# Refining an antibody against an Actinomycetota thioredoxin

The antibody Fv covered a surface of this thioredoxin where helices, loops and a strand brought charged side chains together with aliphatic and aromatic ones.

Target: MLIGKPGCHLCDDARVVIDQVISQFRQENPAAEISYVEQNILEDEELLRIHHDEIPVLKINGLVHNFWKIDPERFRAALEKLVS

Starting antibody: VH: EVQLLESGGGLVQPGGSLRLSCAASGFTFSSHVMSWVRQAPGKGLEWVSSIYETGRFIYYADSVKGRFTISRDNSKNTLYLQMNSLRAEDTAVYYCARTGARGDSPPEEFGVWGQGTTVTVSS VL: QAVLTQPASLSASPGASASLTCTLRSGISVGNYSIYWYQQKPGSPPQYLLRYHDDFNKQQGSGVPSRFSGSKDASANAGILLISGLQSEDEADYYCMIITSSGDVFGGGTKLTVL

The two are predicted to dock like this:
Amino acid sequence: MLIGKPGCHLCDDARVVIDQVISQFRQENPAAEISYVEQNILEDEELLRIHHDEIPVLKINGLVHNFWKIDPERFRAALEKLVS
Amino acid sequence: EVQLLESGGGLVQPGGSLRLSCAASGFTFSSHVMSWVRQAPGKGLEWVSSIYETGRFIYYADSVKGRFTISRDNSKNTLYLQMNSLRAEDTAVYYCARTGARGDSPPEEFGVWGQGTTVTVSS
Amino acid sequence: QAVLTQPASLSASPGASASLTCTLRSGISVGNYSIYWYQQKPGSPPQYLLRYHDDFNKQQGSGVPSRFSGSKDASANAGILLISGLQSEDEADYYCMIITSSGDVFGGGTKLTVL
Repeated sequence: MLIGKPGCHLCDDARVVIDQVISQFRQENPAAEISYVEQNILEDEELLRIHHDEIPVLKINGLVHNFWKIDPERFRAALEKLVS
Repeated sequence: EVQLLESGGGLVQPGGSLRLSCAASGFTFSSHVMSWVRQAPGKGLEWVSSIYETGRFIYYADSVKGRFTISRDNSKNTLYLQMNSLRAEDTAVYYCARTGARGDSPPEEFGVWGQGTTVTVSS
Repeated sequence: QAVLTQPASLSASPGASASLTCTLRSGISVGNYSIYWYQQKPGSPPQYLLRYHDDFNKQQGSGVPSRFSGSKDASANAGILLISGLQSEDEADYYCMIITSSGDVFGGGTKLTVL
């Protein structure tokens, strides 16, 4: 899950990295079930309260993976660990 | 250079009112969550209230809900705190603070605090 | 029970290390929170030191020396501010803070004395 908001430049950059990594991962692991969701922080007061200065936030299975900028190699490694 | 300058503190009787102001400069004020934090004499820090960029989202500590109103004027780069029904326990230095943290912000913009303005509530 | 508990005072020698703890109450887990740290010297406003969530998600304040660092002790449910190479100017009050869904919460502060 990516937590962000409209007009967030870092959120746009993160989405590009996530789309690339997930696309590669699905090609390499066609049997793996992976879902990706985005949450607009402005639509959830609890997330806004907690994460307002940390967006974008990438969570994997409910756990914080990265704030702000996403390292594509670290993200790929985390997904590979989940299927190994 | 990033600066926050509080004003409007003073001596007031219990039940009275004061309005605090915080003038901001050196950054894009409208892009930041702004907060008030207070410190009673000889005591620790206590968060009072926060207001988000457009003023759409506003949060208060339970100790001030219904008595204090935070607001902002983005055209004047100014944060306000209207304090009503003041009590002796509201006596403190009141700090204007910018919570630092759009991830694309320079490090010098994180965690900026003003010098504070003193509010004394005494009968 | 307070949400964040800090020891009231701590003493350490110049050149030594000080480990300042910020313990979360039972019912909340330190692993779920970014721990913010502030320094306050007498007569001055607080200054932001750093934020620590984990080793991949942390941020040092502008001009804050690298001898200040954050960590967590999951078994103690605590955030930790480590100050190495203590100097006389590190004598100050230190506050931790977390952001919760109901508000920002500060610890009571620790007075660090460098003897």

Numbering runs sequentially along each chain. Each round mutated the best design so far, called the baseline. All structures and outcomes came from computation, and none from experiment.

## Round 1

Heavy-chain F57->Q/Y59->R replaced two CDR-H2 aromatics: F57 had rested on target E45 and L48, and Y59 on target R49. The change seemed to hurt predicted binding. No reliable complex emerged, but losing both rings and placing arginine near target R49 were plausible costs.

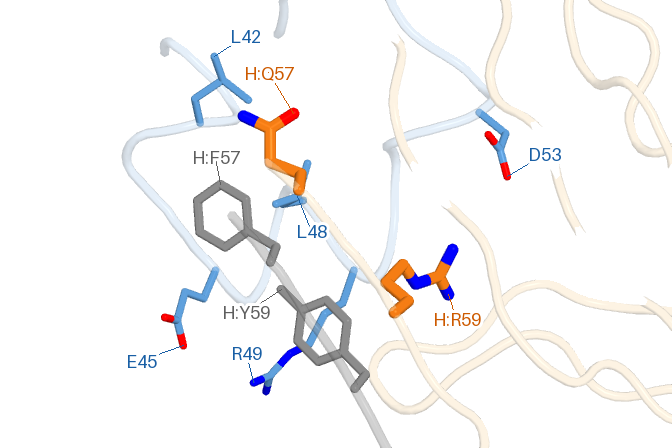
Heavy-chain F57->Q/Y59->R near target E45, L48 and R49, with old side chains gray, new ones orange and target residues blue. These views use one predicted model apiece and draw its polar contacts as dashes; a bond that most other predictions lack is treated as absent in the text.

## Round 2

Heavy-chain D104->E/light-chain N57->L altered a CDR-H3 aspartate that grazed target H9 and L10, and a CDR-L2 asparagine hydrogen-bonded to the backbone of target H65 and F67. With both in place, the binder was predicted to underperform the baseline. Its placement was uncertain. Leucine's side chain cannot form those bonds, which may have contributed.

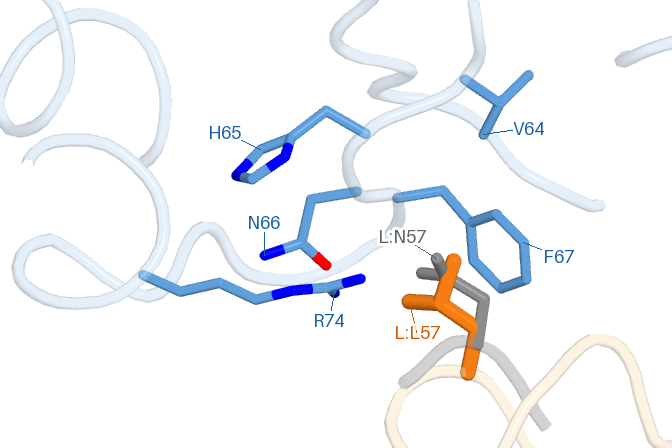
Light-chain N57->L beside target H65, N66 and F67.

## Round 3

Heavy-chain R102->L replaced a CDR-H3 arginine close to target K5. The variant's modeled grip was tighter than before, and it became the baseline. Leucine nestled against target K5, L48, H52 and I55, probably relieving repulsion between positive charges while covering a largely nonpolar patch.

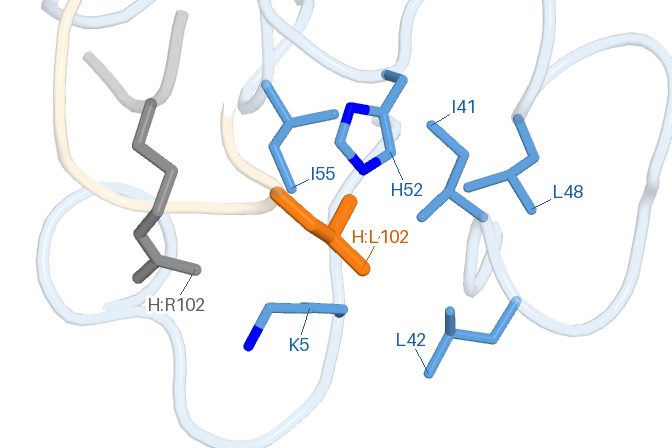
Heavy-chain R102->L among target K5, L48, H52 and I55, with the old binder laid onto the new pose.

## Round 4

Heavy-chain G100->S added a side chain where CDR-H3 skimmed target H52 and D53. The variant was expected to lose affinity. It could not be placed convincingly, so contacts offered no explanation. The loop may have needed glycine's small size or backbone freedom.

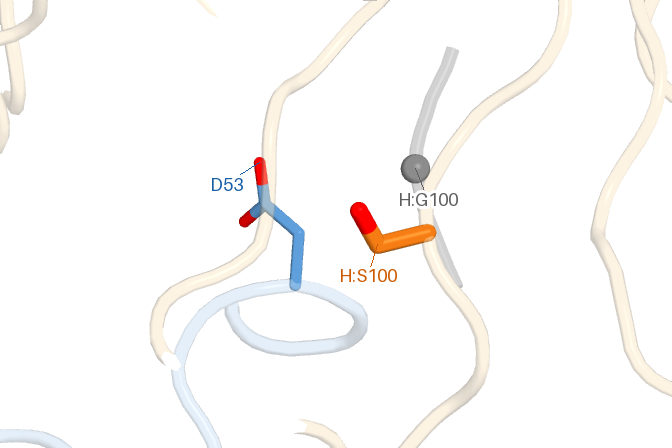
Heavy-chain G100->S near target D53.

## Round 5

Light-chain H53->W enlarged a CDR-L2 ring lying against target V64 and F67. The modeled complex suggested tighter binding, and the mutation was kept. Tryptophan met the same hydrophobic pair, perhaps covering it more fully. Elsewhere, heavy-chain G103 gained backbone hydrogen bonds to target H9 and L10, while heavy-chain L102 lost contact with target K5, L48 and I55, so the effect may not have been purely local.

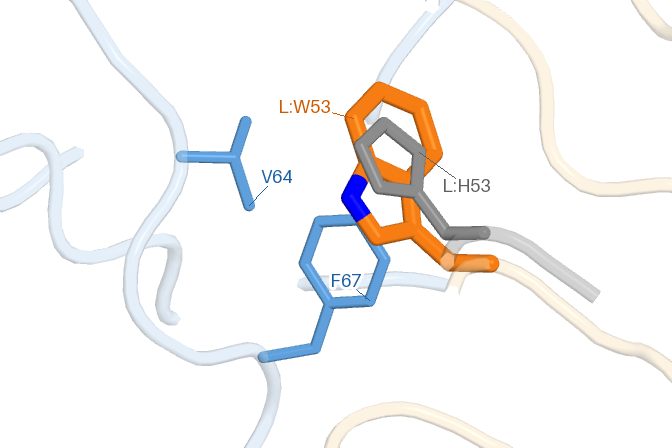
Light-chain H53->W beside target V64 and F67.

## Round 6

Heavy-chain P107->Y/light-chain D104->Y replaced a CDR-H3 proline resting on target D53 and W68, and a CDR-L3 aspartate salt-bridged to target R49. This form was predicted to perform far worse than the baseline. No trustworthy binding mode was found. Crowding at the proline's site, loss of the charge pair, or both could have been responsible.

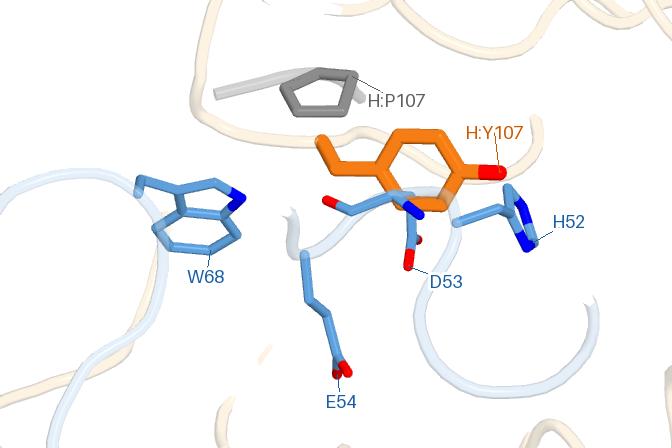
Heavy-chain P107->Y near target D53 and W68, with the variant laid onto the earlier design's pose.

## Round 7

Heavy-chain D104->Y/light-chain D54->Q removed two peripheral acids, the first brushing target H9 and L10, the second reaching from CDR-L2 toward target R74. The change seemed to hurt predicted binding badly. The complex was poorly defined, and such faint original contacts did not explain so large a loss.

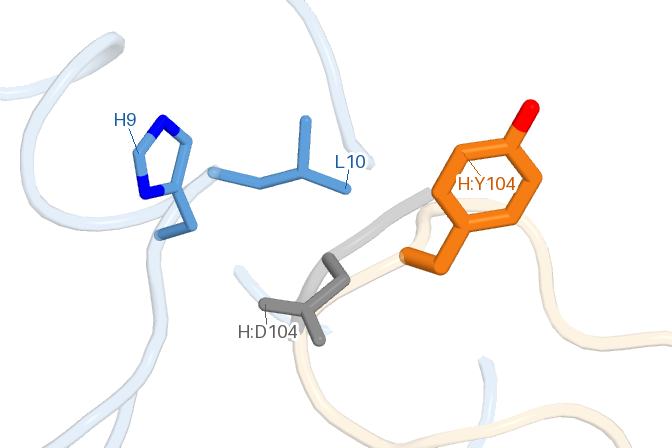
Heavy-chain D104->Y near target H9 and L10, with the variant superimposed on the earlier design's pose.

## Round 8

Heavy-chain S105->Y/E109->R changed CDR-H3, where S105 had grazed target L10, and E109 had hydrogen-bonded to target H52 close to the acidic D53. With this pair in place, the binder outperformed the baseline in the prediction and replaced it.

Tyrosine lay against target W68, and arginine formed a salt bridge with target D53. Heavy-chain hydrogen bonds also shifted: E53 took over from Y52 at target H52, Y59 engaged target E45, and G103 lost its backbone bonds. Turning repulsion into attraction plausibly helped, though neither mutation was tested alone.

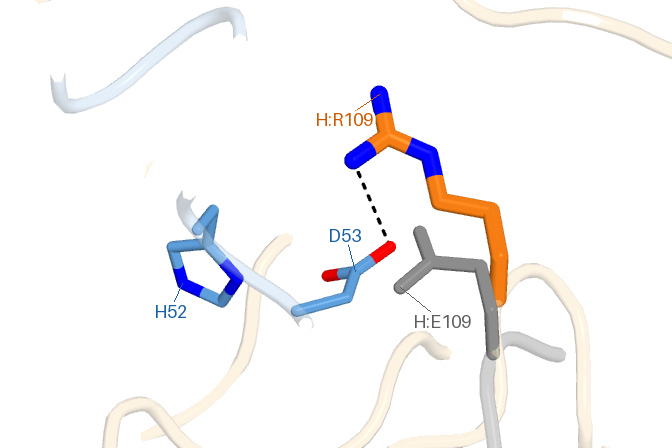
Heavy-chain E109->R beside target H52 and D53.

## Round 9

Heavy-chain Y52->F/light-chain W53->F trimmed two aromatics, the first in CDR-H2 against target L48 and H52, the second against target V64 and F67. The variant's computed grip was looser than before. Both phenylalanines kept those partners, so the contacts did not explain the decline, although smaller side chains may have buried less surface.

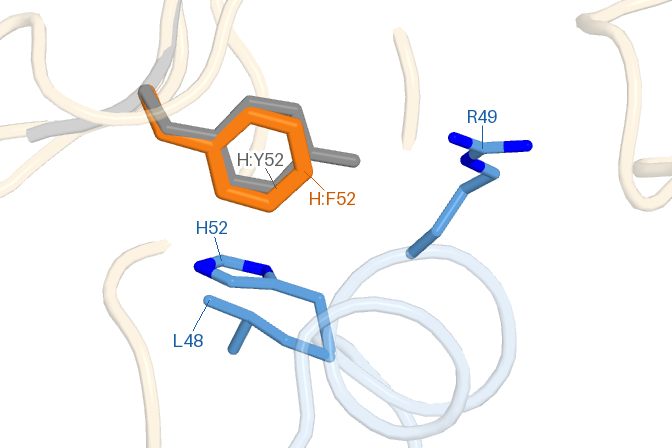
Heavy-chain Y52->F near target L48, R49 and H52.

## Round 10

Heavy-chain F57->Y added a hydroxyl to the ring on target E45 and L48. The variant was predicted to lose affinity. Tyrosine kept both partners and hydrogen-bonded to the backbone of target L42, but heavy-chain L102 and Y105 parted from target L48 and W68, respectively. Those shifts may have outweighed the new bond.

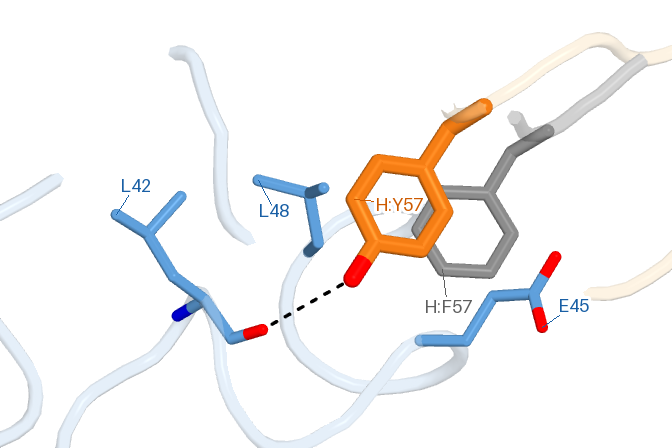
Heavy-chain F57->Y beside target L42, E45 and L48.

## Round 11

Heavy-chain Y52->F, now alone, removed the hydroxyl from the ring against target L48 and H52. The modeled complex suggested looser binding than the baseline's. Phenylalanine retained both contacts, so the hydroxyl apparently mattered in a way they did not reveal. This mutation could therefore have contributed to the decline in round 9.

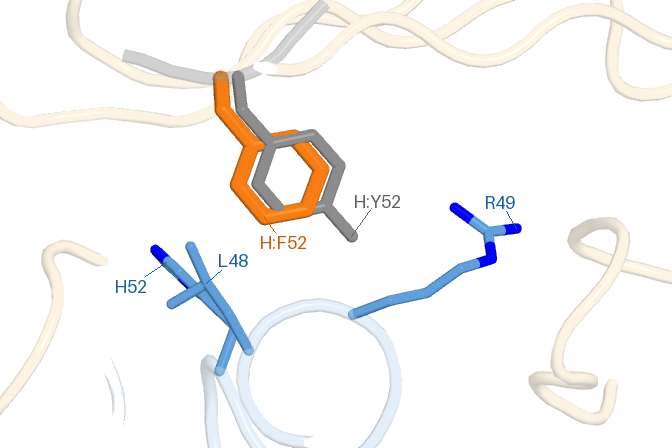
Heavy-chain Y52->F alongside target L48, R49 and H52.

## Round 12

Heavy-chain L102->S shortened a leucine that by then touched target K5, I41, L48, H52 and I55. This form was predicted to perform about on a par with the baseline, so leucine stayed. Serine hydrogen-bonded to target K5 and still met H52 and I55. Since two such different neutral residues served, round 3 probably owed more to removing arginine than to hydrophobic packing.

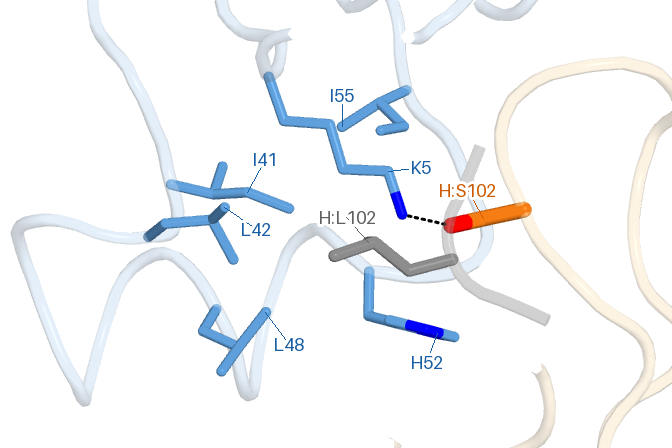
Heavy-chain L102->S among target K5, L48, H52 and I55.

## Round 13

Light-chain F56->D/K58->M altered CDR-L2, where F56 had leaned on target R74 and K58 had scarcely reached target W68. The change seemed to hurt modeled binding severely. Aspartate formed a salt bridge with target R74 and methionine remained peripheral, but light-chain S34 and Y36 lost their hydrogen bonds to target E54 and D53. The new charge pair apparently could not offset the other changes.

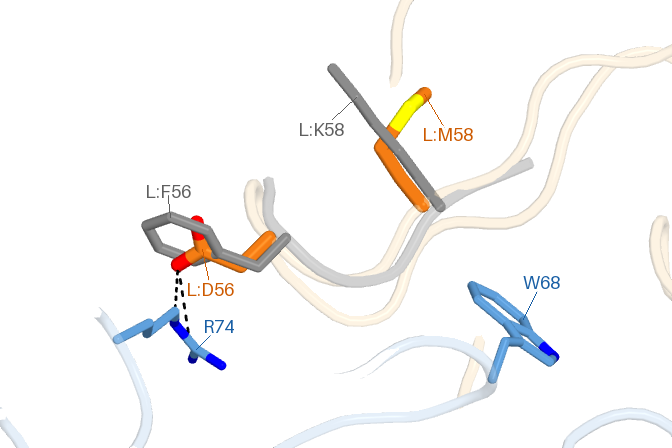
Light-chain F56->D/K58->M near target W68 and R74.

## Round 14

Light-chain N57->F replaced the amide bonded to the backbone of target H65 and F67. With it in place, the binder was predicted to fall far below the baseline. The ring touched target N66, F67, W68 and R74, but the backbone bonds vanished, as did the hydrogen bonds from light-chain S34 and Y36 and heavy-chain Y59. Consistent with round 2, asparagine seemed to provide an anchor that hydrophobic bulk could not replace.

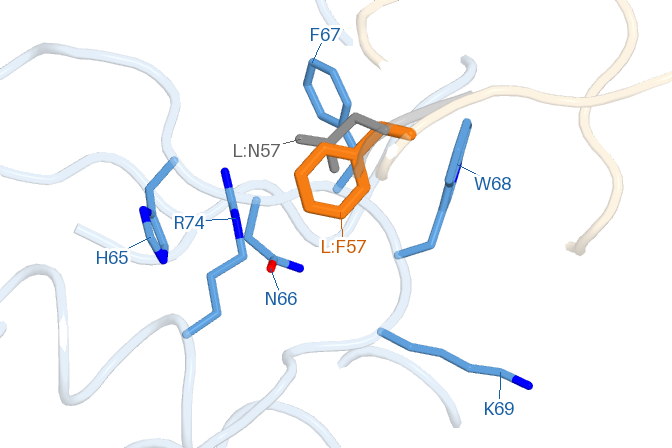
Light-chain N57->F beside target H65, N66, F67, W68 and R74.

## Round 15

Heavy-chain F57->Y/light-chain G103->E changed the ring on target E45 and L48, along with a CDR-L3 glycine that had no lasting target contact. The variant's predicted grip was tighter than before, and both mutations were kept. Tyrosine retained the ring's partners, while the glutamate residue made a backbone hydrogen bond with target R49. Because heavy-chain F57->Y alone had set this same baseline back, the gain likely came from glutamate or from the combination.

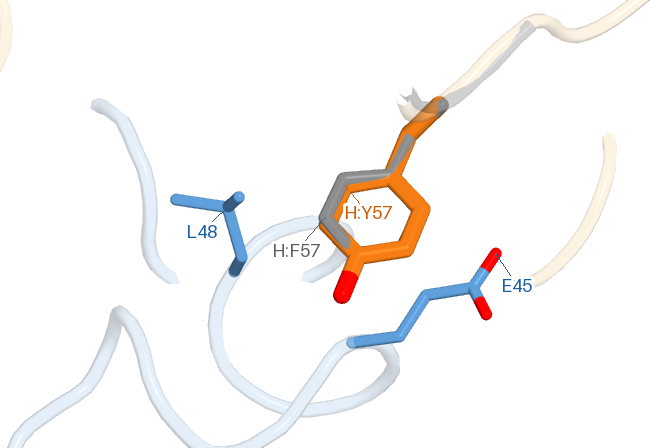
Heavy-chain F57->Y against target E45 and L48.

## The resulting antibody

The best design came from round 15 and was predicted to bind far better than the start, with a confidently modeled interface. It carried heavy-chain F57->Y/R102->L/S105->Y/E109->R and light-chain H53->W/G103->E.

Final antibody: VH: EVQLLESGGGLVQPGGSLRLSCAASGFTFSSHVMSWVRQAPGKGLEWVSSIYETGRYIYYADSVKGRFTISRDNSKNTLYLQMNSLRAEDTAVYYCARTGALGDYPPERFGVWGQGTTVTVSS VL: QAVLTQPASLSASPGASASLTCTLRSGISVGNYSIYWYQQKPGSPPQYLLRYWDDFNKQQGSGVPSRFSGSKDASANAGILLISGLQSEDEADYYCMIITSSEDVFGGGTKLTVL

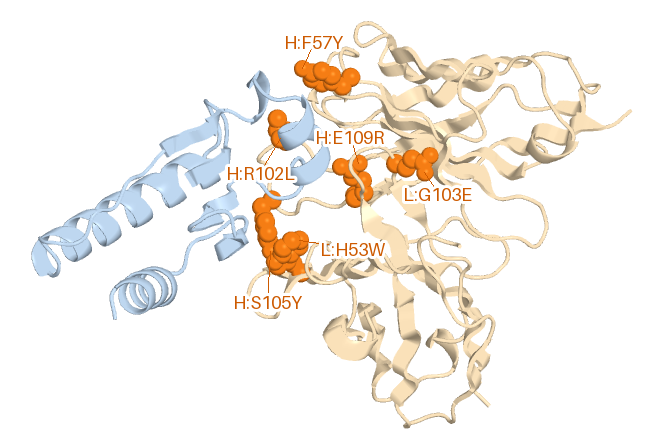
The final complex, with the target pale blue, the binder pale orange and side chains that differ from the start as orange spheres.

## What this target wanted from a binder

The predictions favored matched charges. Target D53 and E54 paired with heavy-chain R109 and light-chain R51, supported by hydrogen bonds from light-chain Y36 and S34. Target R49 suited an acidic CDR-L3, with light-chain D104 supplying the salt bridge and E103 alongside. Near target K5, heavy-chain position 102 did best uncharged, as leucine or serine.

They also favored broad rings on the target's nonpolar patches: light-chain W53 on V64 and F67, heavy-chain Y52 and an aromatic at heavy-chain 57 on L48, and heavy-chain Y105 and P107 on W68. The exposed backbone of target H65 and F67 called for the small amide of light-chain N57.

The clearest things to avoid were hydrophobic replacements for that asparagine, arginine beside target K5, serine in place of heavy-chain G100, and removal of the heavy-chain Y52 hydroxyl. Paired mutations also counseled caution at heavy-chain Y59, D104 and P107 and light-chain D54, F56 and D104, although their individual roles remained unresolved.